# Fitting a nanobody to the helical face of a DUF2789 protein

A site that mixes hydrophobic and charged side chains poses a double problem: a binder must cover the hydrocarbon without cutting the charges off from water or a partner. The target here, a DUF2789 domain-containing protein from Marinomonas, presented such a surface to a nanobody (VHH). All structures and binding effects described below were predicted by computation, and none was measured in the laboratory.

Target sequence: METQVHSINALFEQLGLDGTKRGIEKFVVASAPIPSHVNLWDAPIWTEAQATALKQMKADDADWSEVVDQLDVMLRA

Starting nanobody: QVKLEESGGGLVQAGGSLRLSCAASGRTDDILLMGWFRQTPGKERELVAAILWESGFTHYADSVKGRFTISRDNAKSTVYLQMNSLKPEDTAVYYCAAISIYSPGFYWGPGTQVTVSS

The two are predicted to dock like this:
């Protein structure tokens, strides 16, 4: 495994979701848009475990924070 | 890794049109999303339009809906932004952006200035 960098593929796998290109796109199409004033992890599309993981990644890990921001962009579209 | 190069910016009168292009090179097979952000001095970059590479699903900021159209040419790894009915408030540096499935961050182009005169 080449995990030299944190990636959106790795984020989806951490959340127990399909981290393939098609899997990510299906999830985004089914889930977007999240309201502009709602935190990513507060949106009603996550399990409690997923929401907790996203919040912790954003707050605690600078490398994950950028990937979480990428997901935020895709889901607010 | 992906390199992005924008073109098509410039000066235009209000009500006019411009078309921006952004060509991606490098590991373009891994691109998940491309899009355009814009930035005025003293403000953060804001999303203008984005397209999911596989599905073609598009999103637009409310301020540009009905005026701007994003499109892609997968064979050339290129995204376009057709900007119609331009307003002075559209004046900004426009940045092409890409999200790759395996990268830790956004890829950014160097930016292209769009100026809309009244």
């Amino acid at each position: 495994m080449e995990t030299q960098v944190h990636s959106i593929n790795a984020l989806f796998e951490q959340l127990g979701l399909d981290g393939t290109k098609r899997g990510i796109e299906k999830f985004v199409v089914a889930s977007a848009p999240i309201p502009s004033h709602v935190n990513l992890w507060d949106a009603p599309i996550w399990t409690e475990a997923q929401a907790t993981a996203l919040k912790q990644m954003k707050a605690d890990d600078a490398d994950w924070s950028e990937v979480v921001d990428q997901l935020d962009v895709m889901l607010r579209a | 890794q992906v390199k992005l190069e924008e073109s098509g910016g410039g000066l235009v009168q209000a009500g006019g049109s411009l078309r921006l292009s952004c060509a991606a090179s490098g590991r373009t097979d891994d691109i998940l999303l491309m899009g355009w952000f814009r930035q005025t001095p003293g403000k953060e970059r804001e999303l203008v339009a984005a397209i999911l590479w596989e599905s073609g699903f598009t999103h637009y900021a409310d301020s540009v809906k009905g005026r701007f159209t994003i499109s892609r040419d997968n064979a050339k790894s290129t995204v376009y932004l057709q900007m119609n009915s331009l307003k002075p408030e559209d004046t900004a540096v426009y940045y092409c952006a890409a999200i790759s499935i395996y990268s830790p961050g956004f890829y950014w182009g160097p930016g292209t200035q769009v100026t809309v005169s009244s």

Residues are numbered sequentially along each chain, not by an antibody scheme. At the start, the nanobody's first two binding loops, CDR1 and CDR2, lay across two helical stretches of the target, one bearing Lys21, Ile24 and Glu25, the other Gln70, Val73 and Met74. CDR3 also reached target Ile8, Asn9 and Glu66. Each candidate was made from the parent sequence, the best design so far, and compared with it. Mutations, always in the nanobody, were carried forward only when the candidate scored above its parent.

## The surface around target Met74

Candidate 1, Leu33Phe, scored level with the parent sequence. Leucine had rested against target Met74, and the larger ring reached Val73 as well, while binder Phe106 lost its backbone hydrogen bond to target Glu66. The wider hydrophobic coverage brought no net gain.

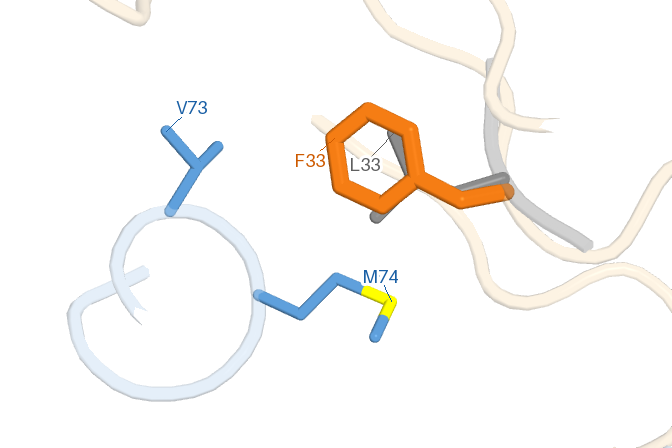
Leu33Phe beside target Val73 and Met74, with the old side chain in gray, the new one in orange and target residues in blue. Only one of the repeated predictions is pictured each time, with dashes for its possible hydrogen bonds; the text follows the consensus of the predictions, so the two can differ.

Candidate 2, Ile99His, was a poorer predicted binder. Isoleucine had fitted against target Gln70 and Met74, whereas histidine could not be placed reliably. A polar ring may suit this spot less well than an aliphatic chain, although the uncertain geometry left the cause open.

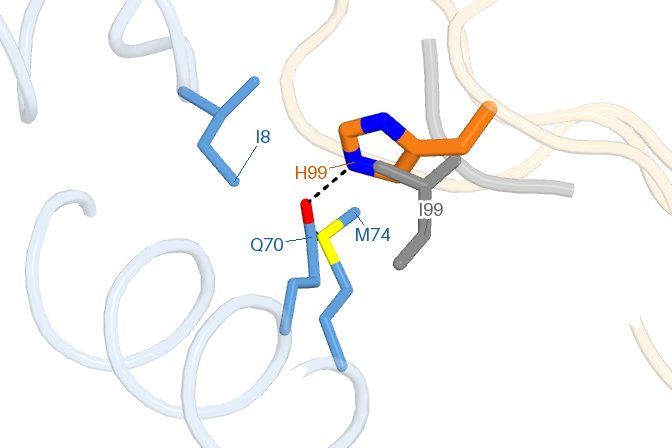
Ile99His with target Ile8, Gln70 and Met74.

With Leu33Gln, candidate 3 was about as likely to bind as its parent, by the model. Glutamine only grazed target Val73 and Met74. Binder Ile101 also lost contact with target Ile8, and the bond from binder Phe106 to target Glu66 disappeared. Close hydrophobic contact at position 33 seemed dispensable in this parent.

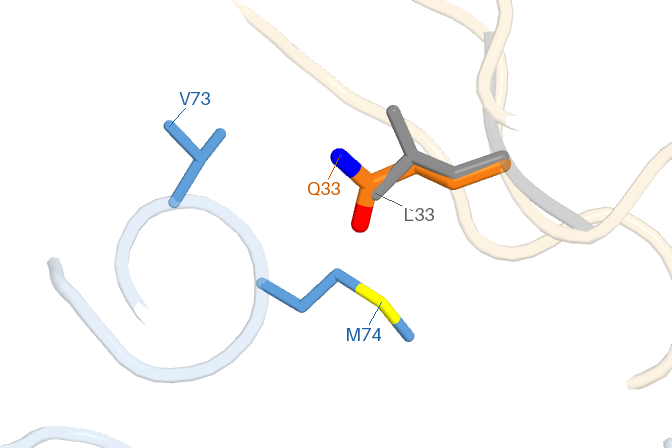
Leu33Gln near target Val73 and Met74.

Leu32Val, in candidate 4, left predicted binding essentially unchanged. Leucine had touched target Lys21, Ile24 and Met74; valine kept Met74 and met Glu25 in place of the others. Binder Ile101 drew away from target Asn9 and Thr20, yet the shorter side chain was tolerated.

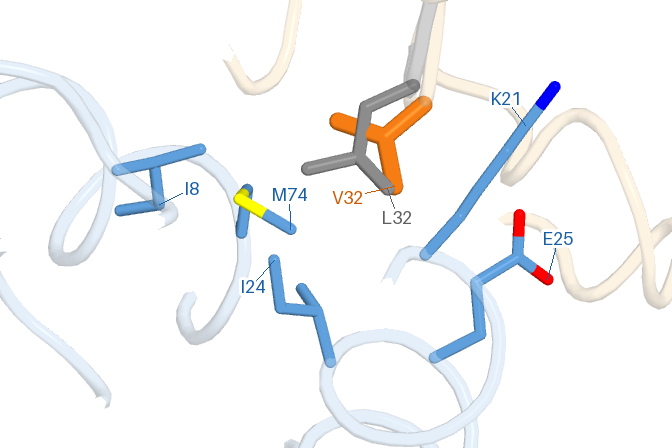
Leu32Val among target Ile8, Lys21, Ile24, Glu25 and Met74.

## CDR3 and CDR1 across the target helices

Candidate 5 carried Ile101Val and was expected to be a stronger binder, so it became the parent sequence. Isoleucine had contacted target Ile8, Asn9, Thr20, Lys21 and Ile24, with main-chain hydrogen bonds to Ile8 and Asn9. Valine kept only the Asn9 bond and the Lys21 contact, and backbone bonds from binder Ile31 and Glu54 were lost. However, binder Leu52 gained target Met74 and Ala77, and binder Ile99 gained Val73. The smaller residue may have let the nanobody settle closer to that hydrophobic patch.

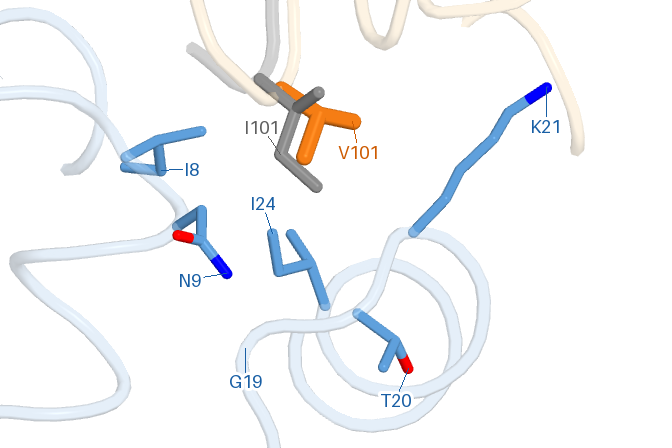
Ile101Val with target Ile8, Asn9, Gly19, Thr20, Lys21 and Ile24.

Candidate 6, Gly105Ser, scored above the parent sequence and replaced it. Glycine had formed a backbone hydrogen bond to target Gln70. Serine instead leaned against target Glu66, while binder Pro104 took over the bond to Gln70 and binder Phe106 gained contact with Val73. A small side chain plausibly added surface and steadied the loop while leaving Gln70 paired.

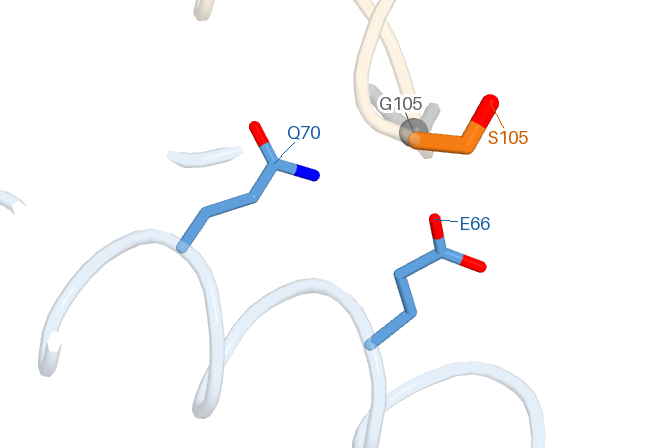
Gly105Ser beside target Glu66 and Gln70.

Candidate 7, Leu32Phe, was a far poorer predicted binder. In this parent, leucine lay among target Ile8, Ile24 and Met74. The ring left Ile8 and extended to Glu25 and Val28. Although CDR3 gained contacts, binder Leu52 lost target Met74 and binder Pro104 lost its bond to Gln70. Since valine had been tolerated, excess bulk between the helices was the likely fault.

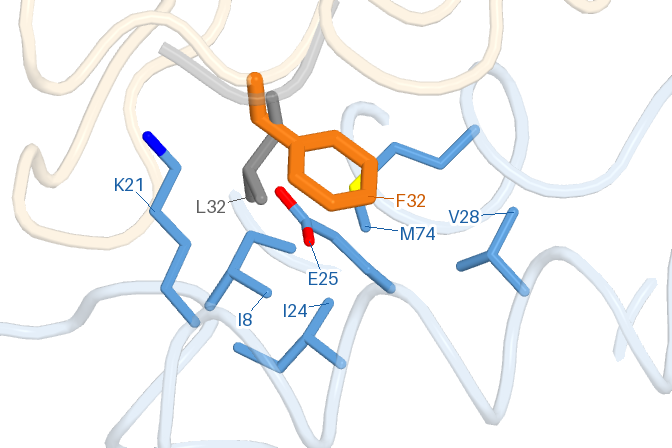
Leu32Phe among target Ile8, Lys21, Ile24, Glu25, Val28 and Met74.

Tyr102Phe left candidate 8 on a par with the parent sequence. Either ring lay against target Asn9, suggesting that the tyrosine hydroxyl contributed little.

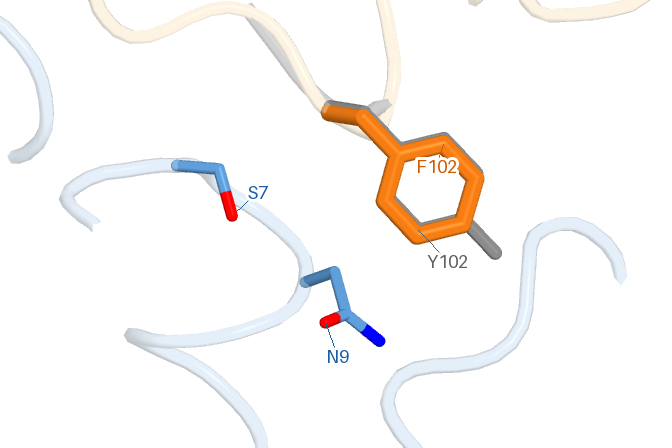
Tyr102Phe near target Ser7 and Asn9.

## The target's terminal segments and neighboring helices

Candidate 9 combined His59Ser, Val101Leu and Pro104Ser, and scored below the parent sequence. Binder Ser59 still touched target Ala77 but lacked histidine's contact and hydrogen bond with Arg76. Binder Leu101 kept the main-chain bond to target Asn9 but not to Ile8, while Ser104 preserved the Gln70 bond and reached target His6. Binder Leu52 also left Met74 and Ala77. These losses may have outweighed gains elsewhere, but no single mutation could be blamed.

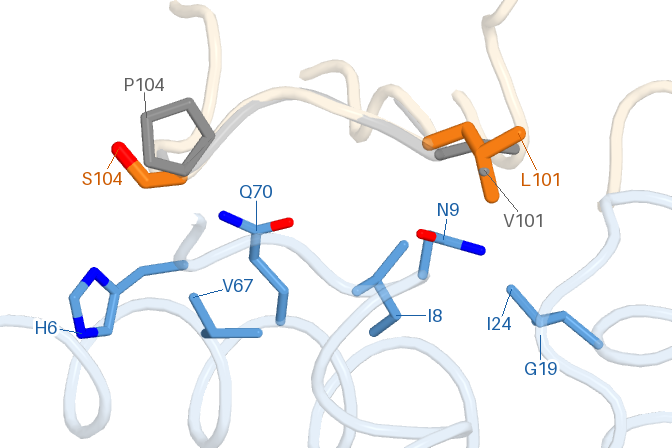
Val101Leu and Pro104Ser with target His6, Ile8, Asn9, Gly19, Ile24, Val67 and Gln70.

With Leu33Val, Thr58Arg and Phe106Trp, candidate 10 was less likely to bind, by the model. Valine no longer reached target Val73, and arginine found no lasting partner where threonine had brushed Ala77. Tryptophan retained target Gln70 and Val73 but lost both the contact and the backbone bond with Glu66. Binder Leu52 and Ile99 shed hydrophobic contacts too, suggesting a looser fit along this helix.

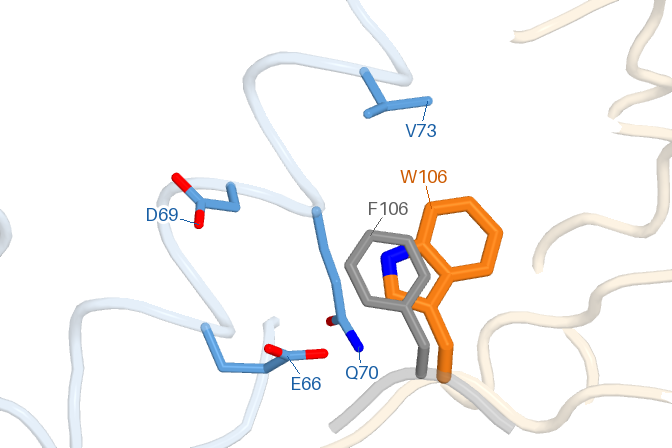
Phe106Trp beside target Glu66, Asp69, Gln70 and Val73.

Candidate 11, carrying Glu54Gly, Ile99Met and Ser105Met, was expected to be a weaker binder. Glycine removed a negative charge near target Glu25, but also most of the contact there. Binder Met99 kept isoleucine's partners, whereas Met105 only skimmed target Glu66 and Gln70, and neighboring Phe106 lost its bond to Glu66. Any relief of repulsion was apparently outweighed.

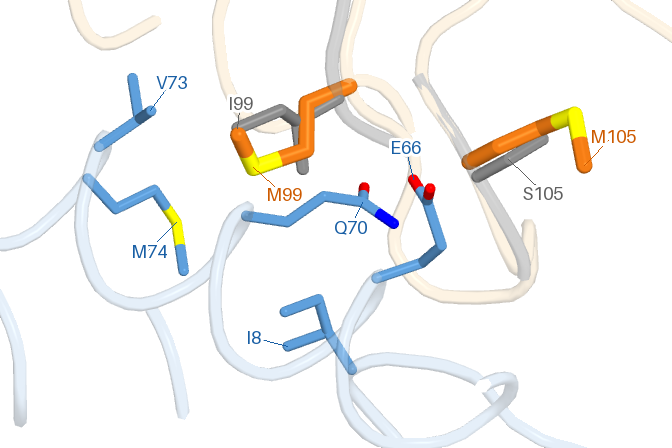
Ile99Met and Ser105Met with target Ile8, Glu66, Gln70, Val73 and Met74.

Leu33Arg, Ser100Ala and Tyr102Gln together made candidate 12 score far below the parent sequence. Arginine had only glancing contact with target Val73 and Met74, which leucine had covered, and glutamine hardly met Asn9, where the tyrosine ring had rested. Binder position 100 stayed marginal, and Leu52 lost target Met74 and Ala77. A charge on the hydrophobic patch and the missing ring were both plausible causes, but they were not separated.

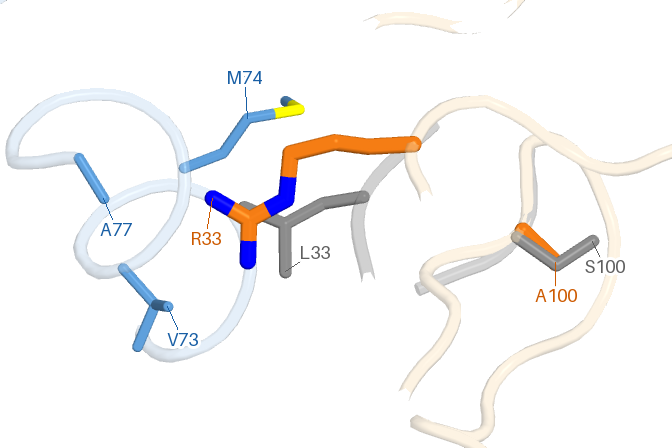
Leu33Arg and Ser100Ala with target Val73, Met74 and Ala77.

## The charged rim at target Lys21, Glu25 and Glu66

Candidate 13, Asp29Ser, was a comparable predicted binder. Both residues made a backbone hydrogen bond to target Lys21, which evidently did not require the carboxylate.

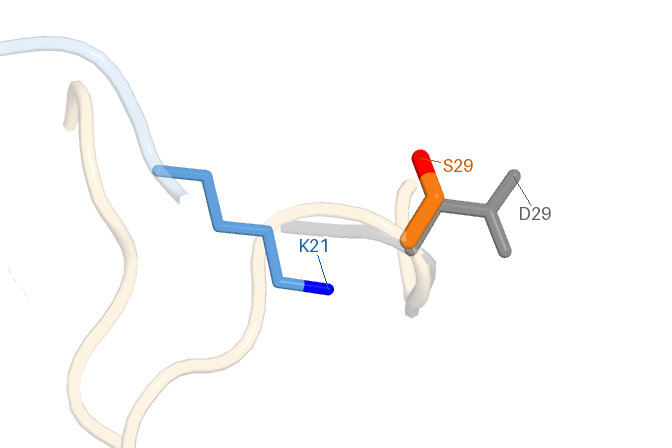
Asp29Ser near target Lys21.

In candidate 14, Ser105Val made no appreciable difference to predicted binding. Valine kept the contact with target Glu66 and took the Gln70 backbone bond back from binder Pro104, while binder Phe106 reached target Asp69. Serine's advantage over glycine therefore probably came from having a compact side chain rather than from its hydroxyl.

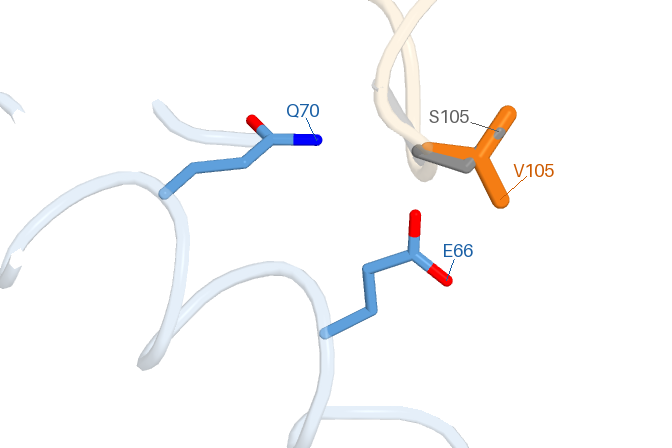
Ser105Val beside target Glu66 and Gln70.

Candidate 15 combined Glu54Asn, Phe57Ser and Phe106Tyr. It was more likely to bind, by the model, and became the parent sequence. Asparagine stayed against target Glu25 without placing a like charge beside it. Binder Ser57 met target Ala77, whereas phenylalanine had only grazed Val29. Binder Tyr106 kept the Glu66 bond and its contacts with Glu66 and Gln70 but left target Val73, which framework residue Leu47 now touched.

Elsewhere, hydrogen bonds from binder His59 and Pro104 disappeared, and Ile99 lost target Val73. Removing repulsion while preserving contact was a reasonable explanation for the net gain, but none of the three mutations was tested alone.

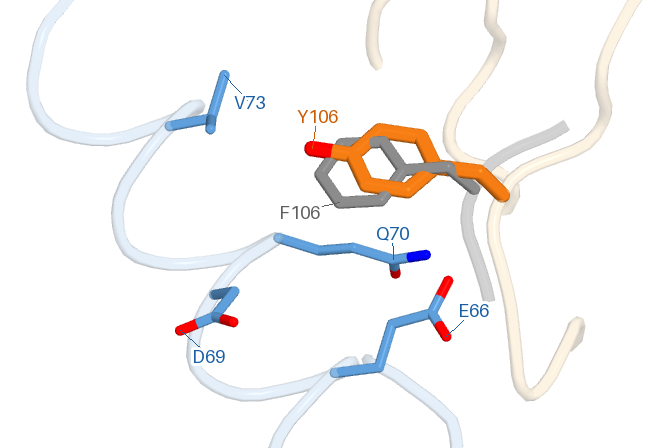
Phe106Tyr with target Glu66, Asp69, Gln70 and Val73.

## The CDR3 edge and the CDR1 face

Candidate 16, Pro104Ser, scored about the same as its parent. Proline had touched target Val5, and serine touched His6 instead, a seemingly even exchange along the target's N-terminal loop.

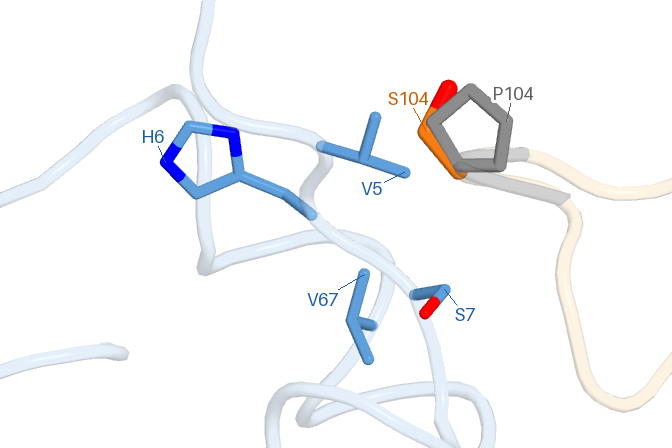
Pro104Ser near target Val5, His6, Ser7 and Val67.

With Leu33Tyr, candidate 17 was expected to be a much weaker binder. Tyrosine kept target Val73 and Met74 and added Gln70, but binder Leu52 lost Val28, binder Ile99 lost Met74, and binder Val101 lost its main-chain bond to Ile8. Phenylalanine and glutamine had been tolerated in the starting design, so neither size nor polarity alone explained this. A rigid ring tipped with a hydroxyl may have displaced its neighbors, or this parent may have offered less room.

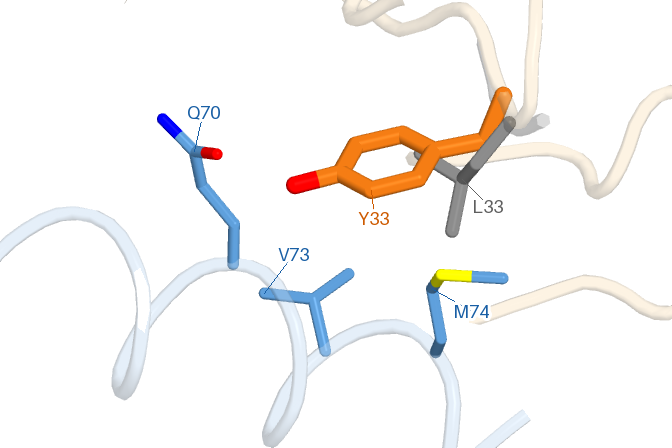
Leu33Tyr beside target Gln70, Val73 and Met74.

Candidate 18 introduced Asp29Ser into the newer parent sequence and scored level with it. As before, the backbone hydrogen bond to target Lys21 survived the change of side chain.

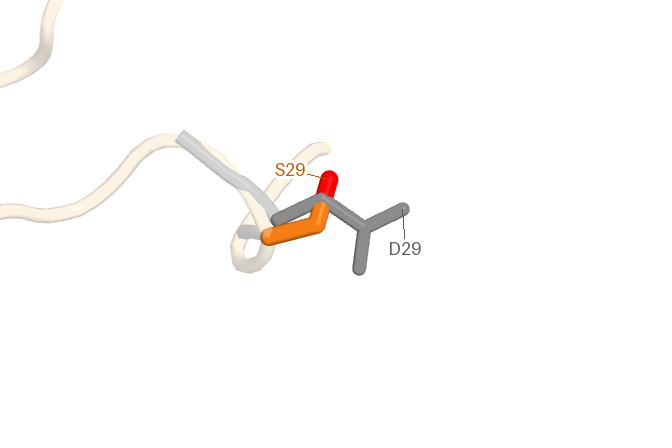
Asp29Ser, with no target residue near enough to be drawn.

## The interface as a whole

The best design was candidate 15, which carried Glu54Asn, Phe57Ser, Ile101Val, Gly105Ser and Phe106Tyr. It scored far above the starting nanobody, and its interface was predicted with confidence.

Final nanobody: QVKLEESGGGLVQAGGSLRLSCAASGRTDDILLMGWFRQTPGKERELVAAILWNSGSTHYADSVKGRFTISRDNAKSTVYLQMNSLKPEDTAVYYCAAISVYSPSYYWGPGTQVTVSS

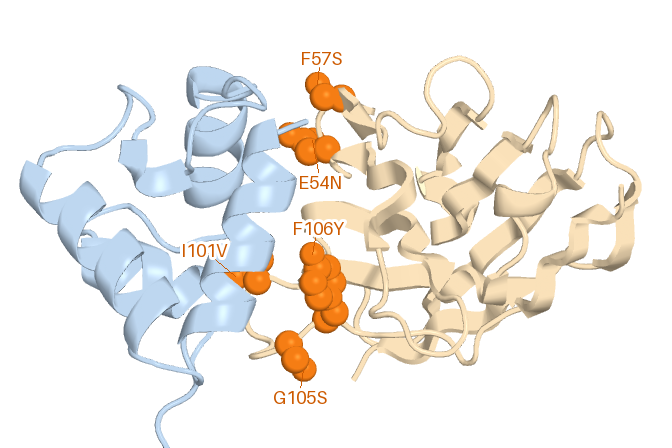
The final complex, with the target in pale blue, the nanobody in pale orange and side chains that differ from the start as orange spheres.

The predictions favored an aliphatic center, with binder Leu32, Leu33, Leu52 and Ile99 gathered around target Met74. In CDR3, they favored valine at position 101, its main chain paired with target Ile8 and Asn9, and a compact serine or valine at 105 against Glu66. Either tyrosine or phenylalanine served at 102, and the best design kept an aromatic residue at 106 with its backbone bond to Glu66. In CDR2, His59 covered target Arg76 and Ala77, while neutral Asn54 beside Glu25 was favored as part of a set with Ser57 and Tyr106. Binder positions 29 and 104 accepted serine.

The predictions argued against phenylalanine at 32, tyrosine at 33 and histidine at 99. Evidence against arginine at 33, leucine at 101, methionine at 105 and tryptophan at 106 was less direct, because each appeared only in combination. Overall, the model preferred modest side chains that let all three loops sit on the target together over bulky ones that added contacts at their neighbors' expense.